# Reshaping an antibody against Tudor domain-containing protein 7

The starting design is an antibody Fv that sits across helices and neighbouring loops of the HTH OST-type domain of dog Tudor domain-containing protein 7.

Target: KMDEVQNRIKEILNKHNNGIWISKLPHFYKELYKEELNQGILQQFEHWPHICTVEKPGSGGQDLLLYPAK

Starting design: VH: QVQLVQSGAEVKKPGASVKVSCKASGYTSGWYYINWMRQAPGQGLEWMGWILPKLDWPKYADKFQGRVTFTLDTSISTAYMELSRLRSDDTAVYYCARSSLVMGGELDYWGQGTLVTVSS VL: DVVMTQSPLSLPVTLGQPASISCRSSQSVTDDDGDTYLHWYLQKPGQSPQLLIYKASNRFSGVPDRFSGSGSGTDFTLKISRVEAEDVGVYYCMQTLETPITFGQGTKLEIK

Here is the predicted structure of the unmutated complex.
């Protein structure tokens, strides 16, 4: 269910106060819940500003940082 | 039914510029990169860079830095690649393709390609 | 830049027989967590490339199970268990661990 996925993402972010690389979110999800994160999760981020914030890193690279929402 | 549709073939003279469009449909998220590649006749694939629509954030391969610009018109779900100061060795098929932040960066859906011919 | 080297560059195969394509990278494309950023594409004649395998071994949606990928670090293999006529084209490996994103030279598969 969508609420379950949101709560799981929130739990992951709470364990990583300094943020996580967005490309590593599937790894953390599988490690904690033993389930694959749905490939369409990127489409959900636009509807989840209350759960997480996505930011560009200060340094270059192709990855983005994911933080808990305040 | 994700689909990337590119603008038609172009013939240009050396020194000119070309602007290729890539219209995305079948998804709405700005968190997918639009990558640009090219393929010279009989040659392999070369990555030119990407743009992340959500943040209007382009990255260019060093080889093309200063000659290429990626832009967006989000109102029509379209990305653009403009290459300036064209030379004959810019003759190639140019492709756009989508990649995902949360997967491995693989290019899962590609446009049909746009042939750009540069001849004097 | 990460250089991707494919072998063979030309691969004539008898219909129904297996095929194997090698891709080697100049540096590891597997990160410290064990995630591998190596992907395989097929470009059929006159078409744009299409994704076959992502992250070394995962088949993309709709790709027949006769295609399989393996490898880690710097050494990767794409296998086709039984080549069909529709498999003709140029196969590319591609790495996405580091920019610039780089492709192998391509392996042209033909039915002999």
């Amino acid at each position: 269910k969508m609420d379950e996925v949101q709560n799981r993402i929130k739990e992951i972010l709470n364990k990583h106060n300094n943020g996580i690389w967005i490309s590593k979110l599937p790894h953390f999800y599988k490690e904690l819940y033993k389930e694959e994160l749905n490939q369409g999760i990127l489409q959900q981020f636009e509807h989840w500003p209350h759960i997480c914030t996505v930011e560009k890193p200060g340094s270059g690279g192709q990855d983005l940082l994911l933080y808990p929402a305040k | 039914q994700v689909q990337l549709v590119q603008s038609g073939a172009e013939v240009k003279k050396p020194g000119a510029s070309v602007k290729v469009s890539c219209k995305a449909s079948g998804y709405t998220s700005g968190w997918y990169y639009i990558n640009w590649m090219r393929q010279a006749p009989g040659q392999g694939l070369e990555w030119m860079g990407w743009i992340l629509p959500k943040l209007d954030w382009p990255k260019y391969a060093d080889k093309f830095q200063g000659r290429v610009t990626f832009t967006l018109d989000t109102s029509i779900s379209t990305a653009y690649m403009e290459l300036s100061r064209l030379r004959s060795d810019d003759t190639a098929v140019y492709y756009c393709a989508r990649s995902s932040l949360v997967m491995g960066g693989e290019l899962d859906y590609w446009g049909q390609g746009t042939l750009v011919t540069v001849s004097s | 830049d990460v250089v991707m080297t494919q072998s063979p560059l030309s691969l004539p195969v008898t219909l129904g027989q297996p095929a194997s394509i090698s891709c080697r990278s100049s540096q590891s494309v597997t990160d410290d967590d064990g995630d591998t950023y190596l992907h395989w594409y097929l470009q059929k004649p006159g078409q744009s490339p299409q994704l076959l395998i992502y992250k070394a071994s995962n088949r993309f949606s709709g790709v027949p199970d006769r295609f399989s990928g393996s490898g880690s670090g710097t050494d990767f293999t794409l296998k086709i268990s039984r080549v069909e006529a529709e498999d003709v084209g140029v196969y590319y490996c591609m790495q996405t661990l580091e920019t610039p994103i780089t492709f192998g030279q391509g392996t042209k598969l033909e039915i002999k």

Numbering is sequential along each chain. Antibody residues are marked heavy or light, and all others belong to the target. The heavy loops cover a hydrophobic patch around Ile22, Leu42 and Leu64, light aspartates surround Lys24, and both chains reach Gln62. All structures and binding outcomes here come from computation, not experiment.

Each candidate is made from the reference, the best design so far, and compared with it.

## Heavy W31H and M103L

Heavy Trp31 lies against Leu42, Val54 and Leu64, and heavy Met103 against Gln39. What happens with histidine and leucine in their places?

Prediction: Computed binding goes down, with no reliable placement on the target. Histidine may cover the hydrophobic patch poorly, though either change could be responsible.

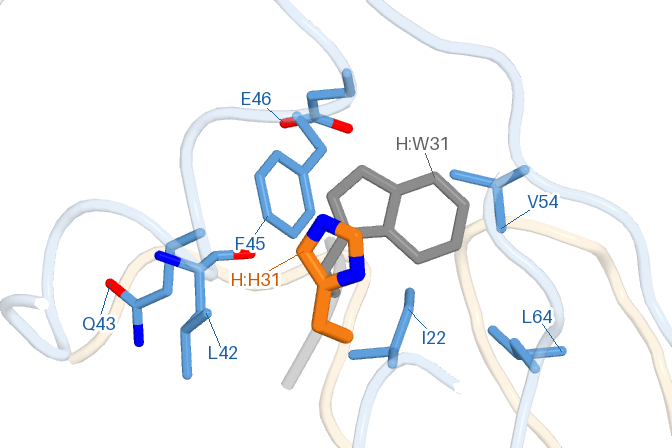
Heavy W31H near Leu42, Val54 and Leu64, with the old side chain gray, the new orange and target residues blue. The close-ups each come from a single predicted structure, whose polar contacts are dashed; the discussion ignores those that don't recur across predictions.

## Heavy Y32I and S100M, light T99Y

Heavy Tyr32 rests on Leu42, which heavy Ser100 grazes, while light Thr99 brushes Gln62. How does replacing all three fare?

Prediction: The candidate ranks worse. Its position is too uncertain for contacts to explain why.

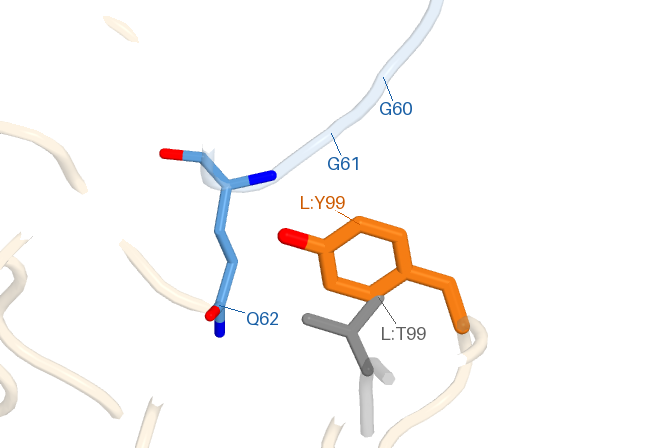
Light T99Y near Gly60, Gly61 and Gln62.

## Heavy Y33T and M103H, light Y37E

Heavy Tyr33 hydrogen-bonds to the Gln62 backbone, heavy Met103 meets Gln39, and light Tyr37 hydrogen-bonds to Lys24. What do threonine, histidine and glutamate bring?

Prediction: Lower computed binding, and no dependable pose. Threonine may be too short to reach that backbone, but its effect is not isolated.

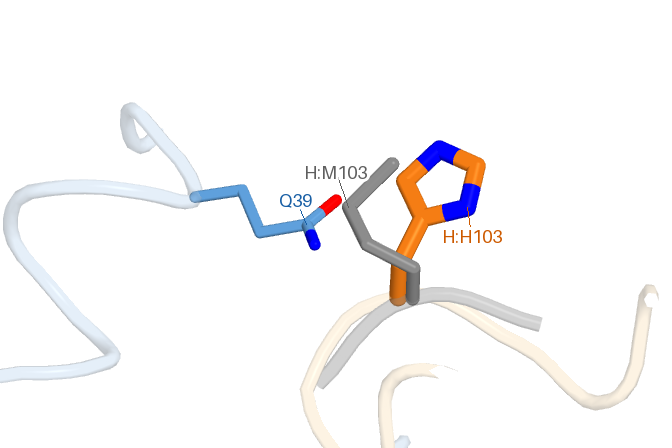
Heavy M103H beside Gln39.

## Heavy W31R, Y33K and W57N

Heavy Trp31 covers the hydrophobic patch, heavy Tyr33 holds Gln62, and heavy Trp57 leans on Lys56 and Leu64. What if all become charged or polar?

Prediction: This ranks worse, and the starting design remains the reference. The docking is uncertain, plausibly because so much aromatic surface is gone.

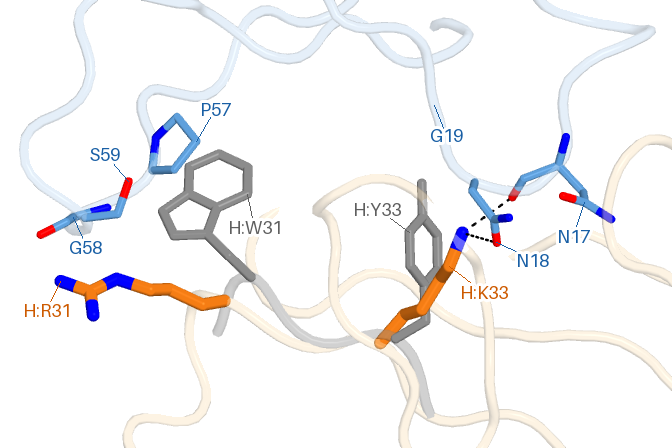
Heavy W31R and Y33K near Asn18 and Pro57, with the old binder laid onto the new pose.

## Heavy L101I, G104L and G105N

Heavy Leu101 touches Ile22, while heavy Gly104 and Gly105 make no consistent contact. Which way does changing all three move computed binding?

Prediction: Up, and this becomes the reference. Heavy Ile101 reaches Ile22, Leu42 and Leu64, heavy Leu104 grazes Ser23, and heavy Asn105 finds no steady partner. Heavy Lys54 gains a salt bridge to Glu46. Fuller coverage of the patch may help, although the changes share the credit.

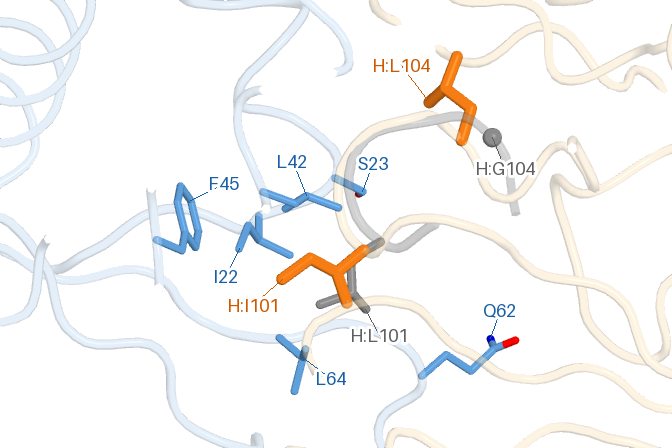
Heavy L101I and G104L among Ile22, Ser23, Leu42 and Leu64.

## Heavy I101Q

Heavy Ile101 now nestles among Ile22, Leu42 and Leu64. How does glutamine compare?

Prediction: It ranks worse, and the antibody cannot be placed with confidence. A polar amide probably pays to shed water among these hydrocarbon side chains.

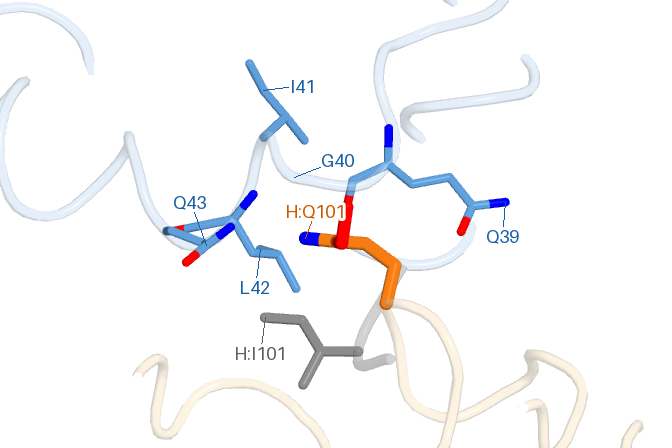
Heavy I101Q near Gln39 through Gln43, with the old binder laid onto the new pose.

## Heavy W50Y, light K55F

Heavy Trp50 only skims Gln62, and light Lys55 has no regular target partner. What follows from tyrosine and phenylalanine here?

Prediction: Computed binding holds about level, so the reference stays. Heavy Tyr50 hydrogen-bonds to the Gln62 backbone, while light Phe55 remains unengaged. An added hydrogen bond need not bring a net gain.

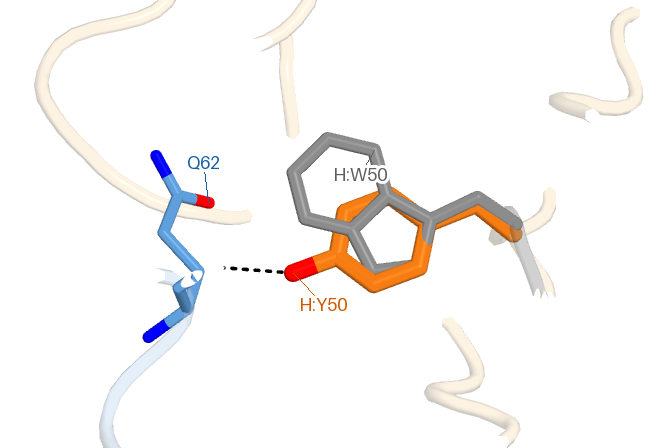
Heavy W50Y beside Gln62.

## Heavy W57P and S100I

Heavy Trp57 spans Lys56, Pro57, Gly61, Gln62 and Leu64, and heavy Ser100 meets Leu42. Where does a candidate with proline and isoleucine rank?

Prediction: Far worse, without a trustworthy pose. Proline removes a broad ring and may distort its loop, while isoleucine could add crowding.

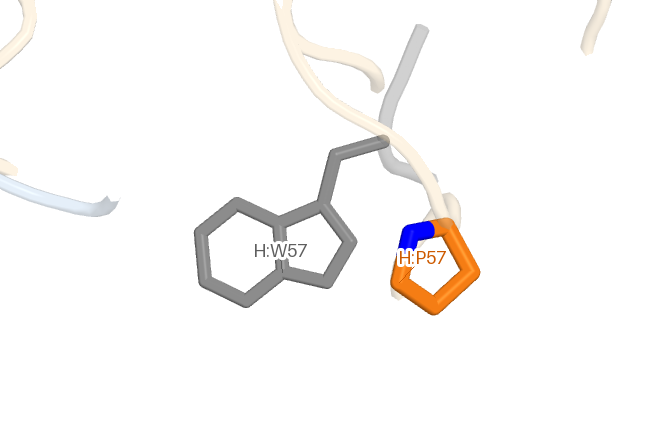
Heavy W57P, with the old binder laid onto the new pose and no target residue close enough to draw.

## Heavy V102L, light T96S

Heavy Val102 contacts Ile22, Pro26 and Leu42, while light Thr96 now lacks a steady contact. What comes of lengthening one and trimming the other?

Prediction: The candidate ranks better, and both changes carry forward. Heavy Leu102 adds Ile41, and both the light Ser96 backbone and heavy Asn105 hydrogen-bond to Gln62. Snugger hydrophobic packing or those bonds could account for it.

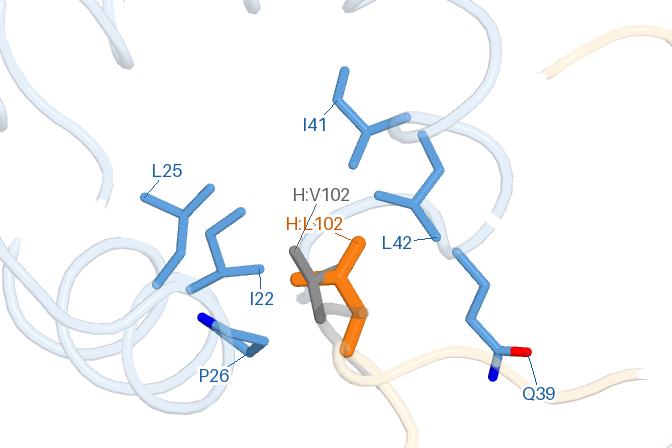
Heavy V102L among Ile22, Pro26, Ile41 and Leu42.

## Heavy L102Y

Heavy Leu102 sits among Ile22, Pro26, Ile41 and Leu42. What does tyrosine do there?

Prediction: Computed binding falls sharply. The tyrosine reaches Gln39 and hydrogen-bonds to the Leu37 backbone, but loses Ile22. Its ring seems too large for the spot that valine and leucine occupy.

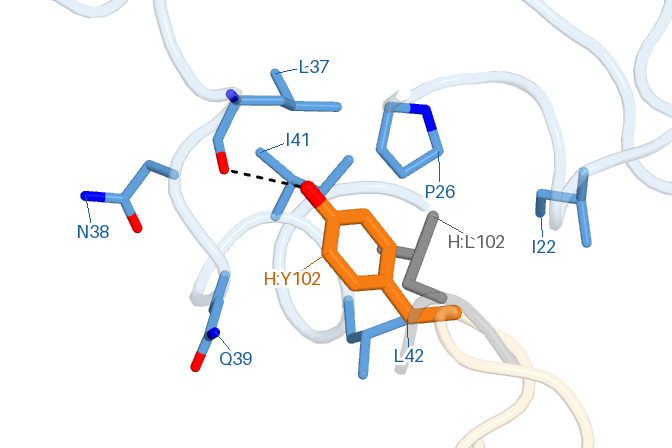
Heavy L102Y with Ile22, Pro26, Leu37 and Gln39.

## Heavy S100W

Heavy Ser100 just brushes Leu42. How does tryptophan fare in its place?

Prediction: It ranks worse. The ring meets Leu42, Gln43 and Phe45, but heavy Ser29 loses Leu42 and Gln43, and heavy Trp31 loses Leu64. The bulk probably displaces that neighbouring loop.

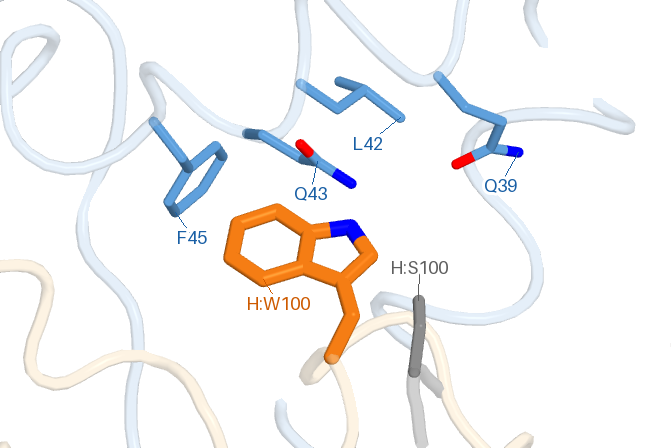
Heavy S100W near Leu42, Gln43 and Phe45.

## Heavy N105G

Heavy Asn105 hydrogen-bonds to Gln62. What if it returns to glycine?

Prediction: Computed binding goes up, giving a new reference. The bond disappears, while heavy Ile101 gains Phe45 and light Asp33 gains His27. The loop may settle differently, but the contacts offer no clear explanation.

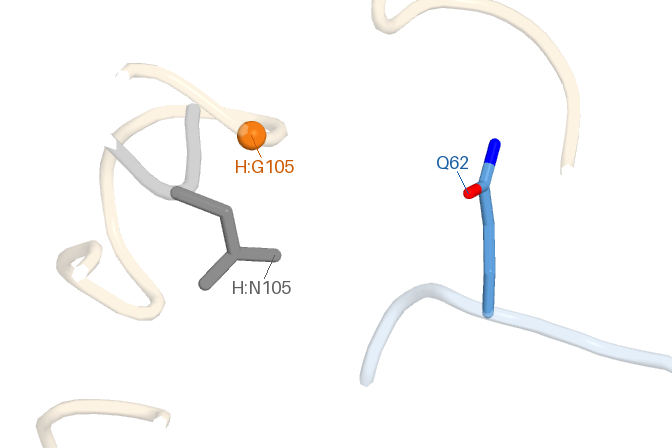
Heavy N105G beside Gln62.

## Heavy G105N and E106A

Neither heavy Gly105 nor heavy Glu106 consistently touches the target. How do asparagine and alanine rank?

Prediction: Better, and both are kept. Heavy Asn105 regains its bond to Gln62, and heavy Ser29 and Trp31 gain contacts with Glu46. Only heavy E106A separates this candidate from the reference before heavy N105G, which points to the alanine. It has no steady contact itself, so the benefit is presumably indirect, perhaps from removing a charge.

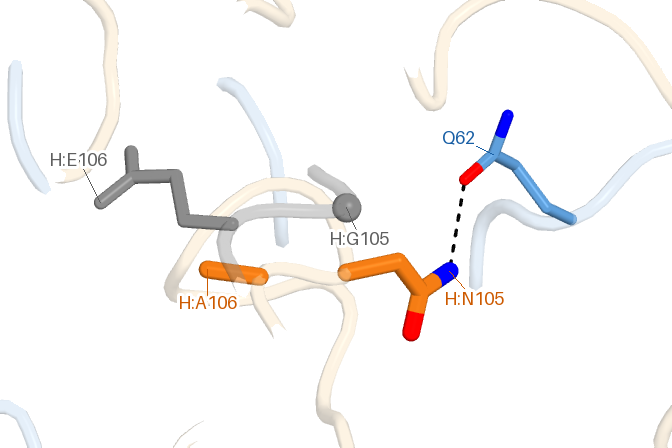
Heavy G105N and E106A with Gln62.

## Light T99L

Light Thr99 has no lasting target contact. What difference does leucine make?

Prediction: Computed binding is essentially unchanged, and the reference stands. Leucine finds no partner either, which probably explains the tolerance.

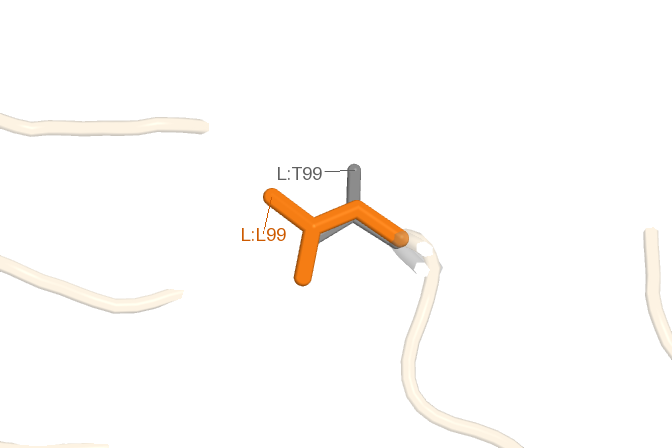
Light T99L, with no target residue close enough to draw.

## Heavy L104G and N105Q, light I101F

Heavy Leu104 rests against Ser23, heavy Asn105 bonds to Gln62, and light Ile101 is unengaged. What happens when all three change?

Prediction: The ranking is about even, so none is kept. Heavy Gly104 gives up Ser23, heavy Gln105 retains the bond, and light Phe101 meets Gln62 as heavy Trp50 and light Leu97 release it. Gains and losses may cancel.

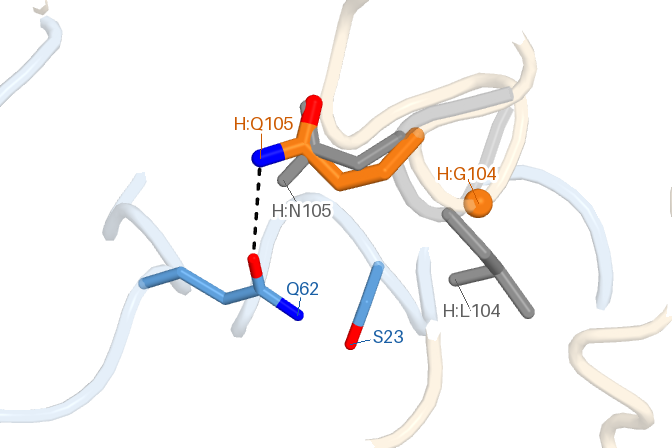
Heavy N105Q and L104G near Ser23 and Gln62.

## What this target wants

The best design carries heavy L101I, V102L, G104L, G105N and E106A with light T96S. It ranks far better than the start, and its predicted interface is confident.

Final design: VH: QVQLVQSGAEVKKPGASVKVSCKASGYTSGWYYINWMRQAPGQGLEWMGWILPKLDWPKYADKFQGRVTFTLDTSISTAYMELSRLRSDDTAVYYCARSSILMLNALDYWGQGTLVTVSS VL: DVVMTQSPLSLPVTLGQPASISCRSSQSVTDDDGDTYLHWYLQKPGQSPQLLIYKASNRFSGVPDRFSGSGSGTDFTLKISRVEAEDVGVYYCMQSLETPITFGQGTKLEIK

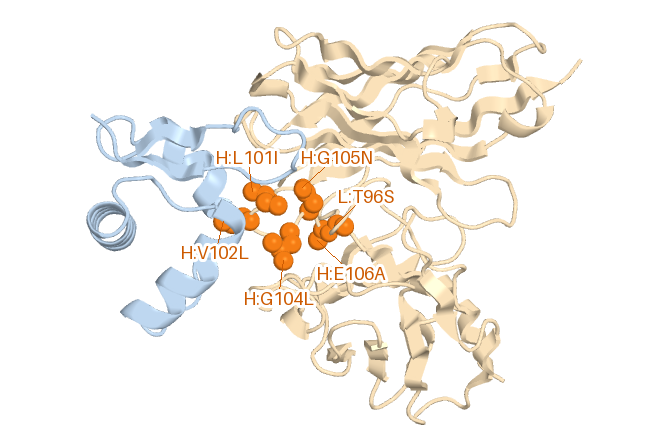
The final complex, with the target pale blue, the binder pale orange and side chains that differ from the start as orange spheres.

The predictions favor medium-sized aliphatic side chains at the centre: heavy Ile101 against Ile22 and Leu64, and heavy Leu102 against Ile22, Pro26 and Ile41. Around them, they favor keeping the aromatics at heavy 31, 32, 33 and 57, although these are only changed in combination. Alanine is preferred to glutamate at heavy 106.

At the polar rim, light Asp31, Asp33 and Asp35 pair with Lys24, and heavy Lys54 pairs with Glu46, though no candidate tests these charges. Gln62 accepts several arrangements of hydrogen bonds.

The predictions argue against glutamine at heavy 101, tyrosine at heavy 102 and bulk at heavy 100, even where a larger side chain touches more of the target.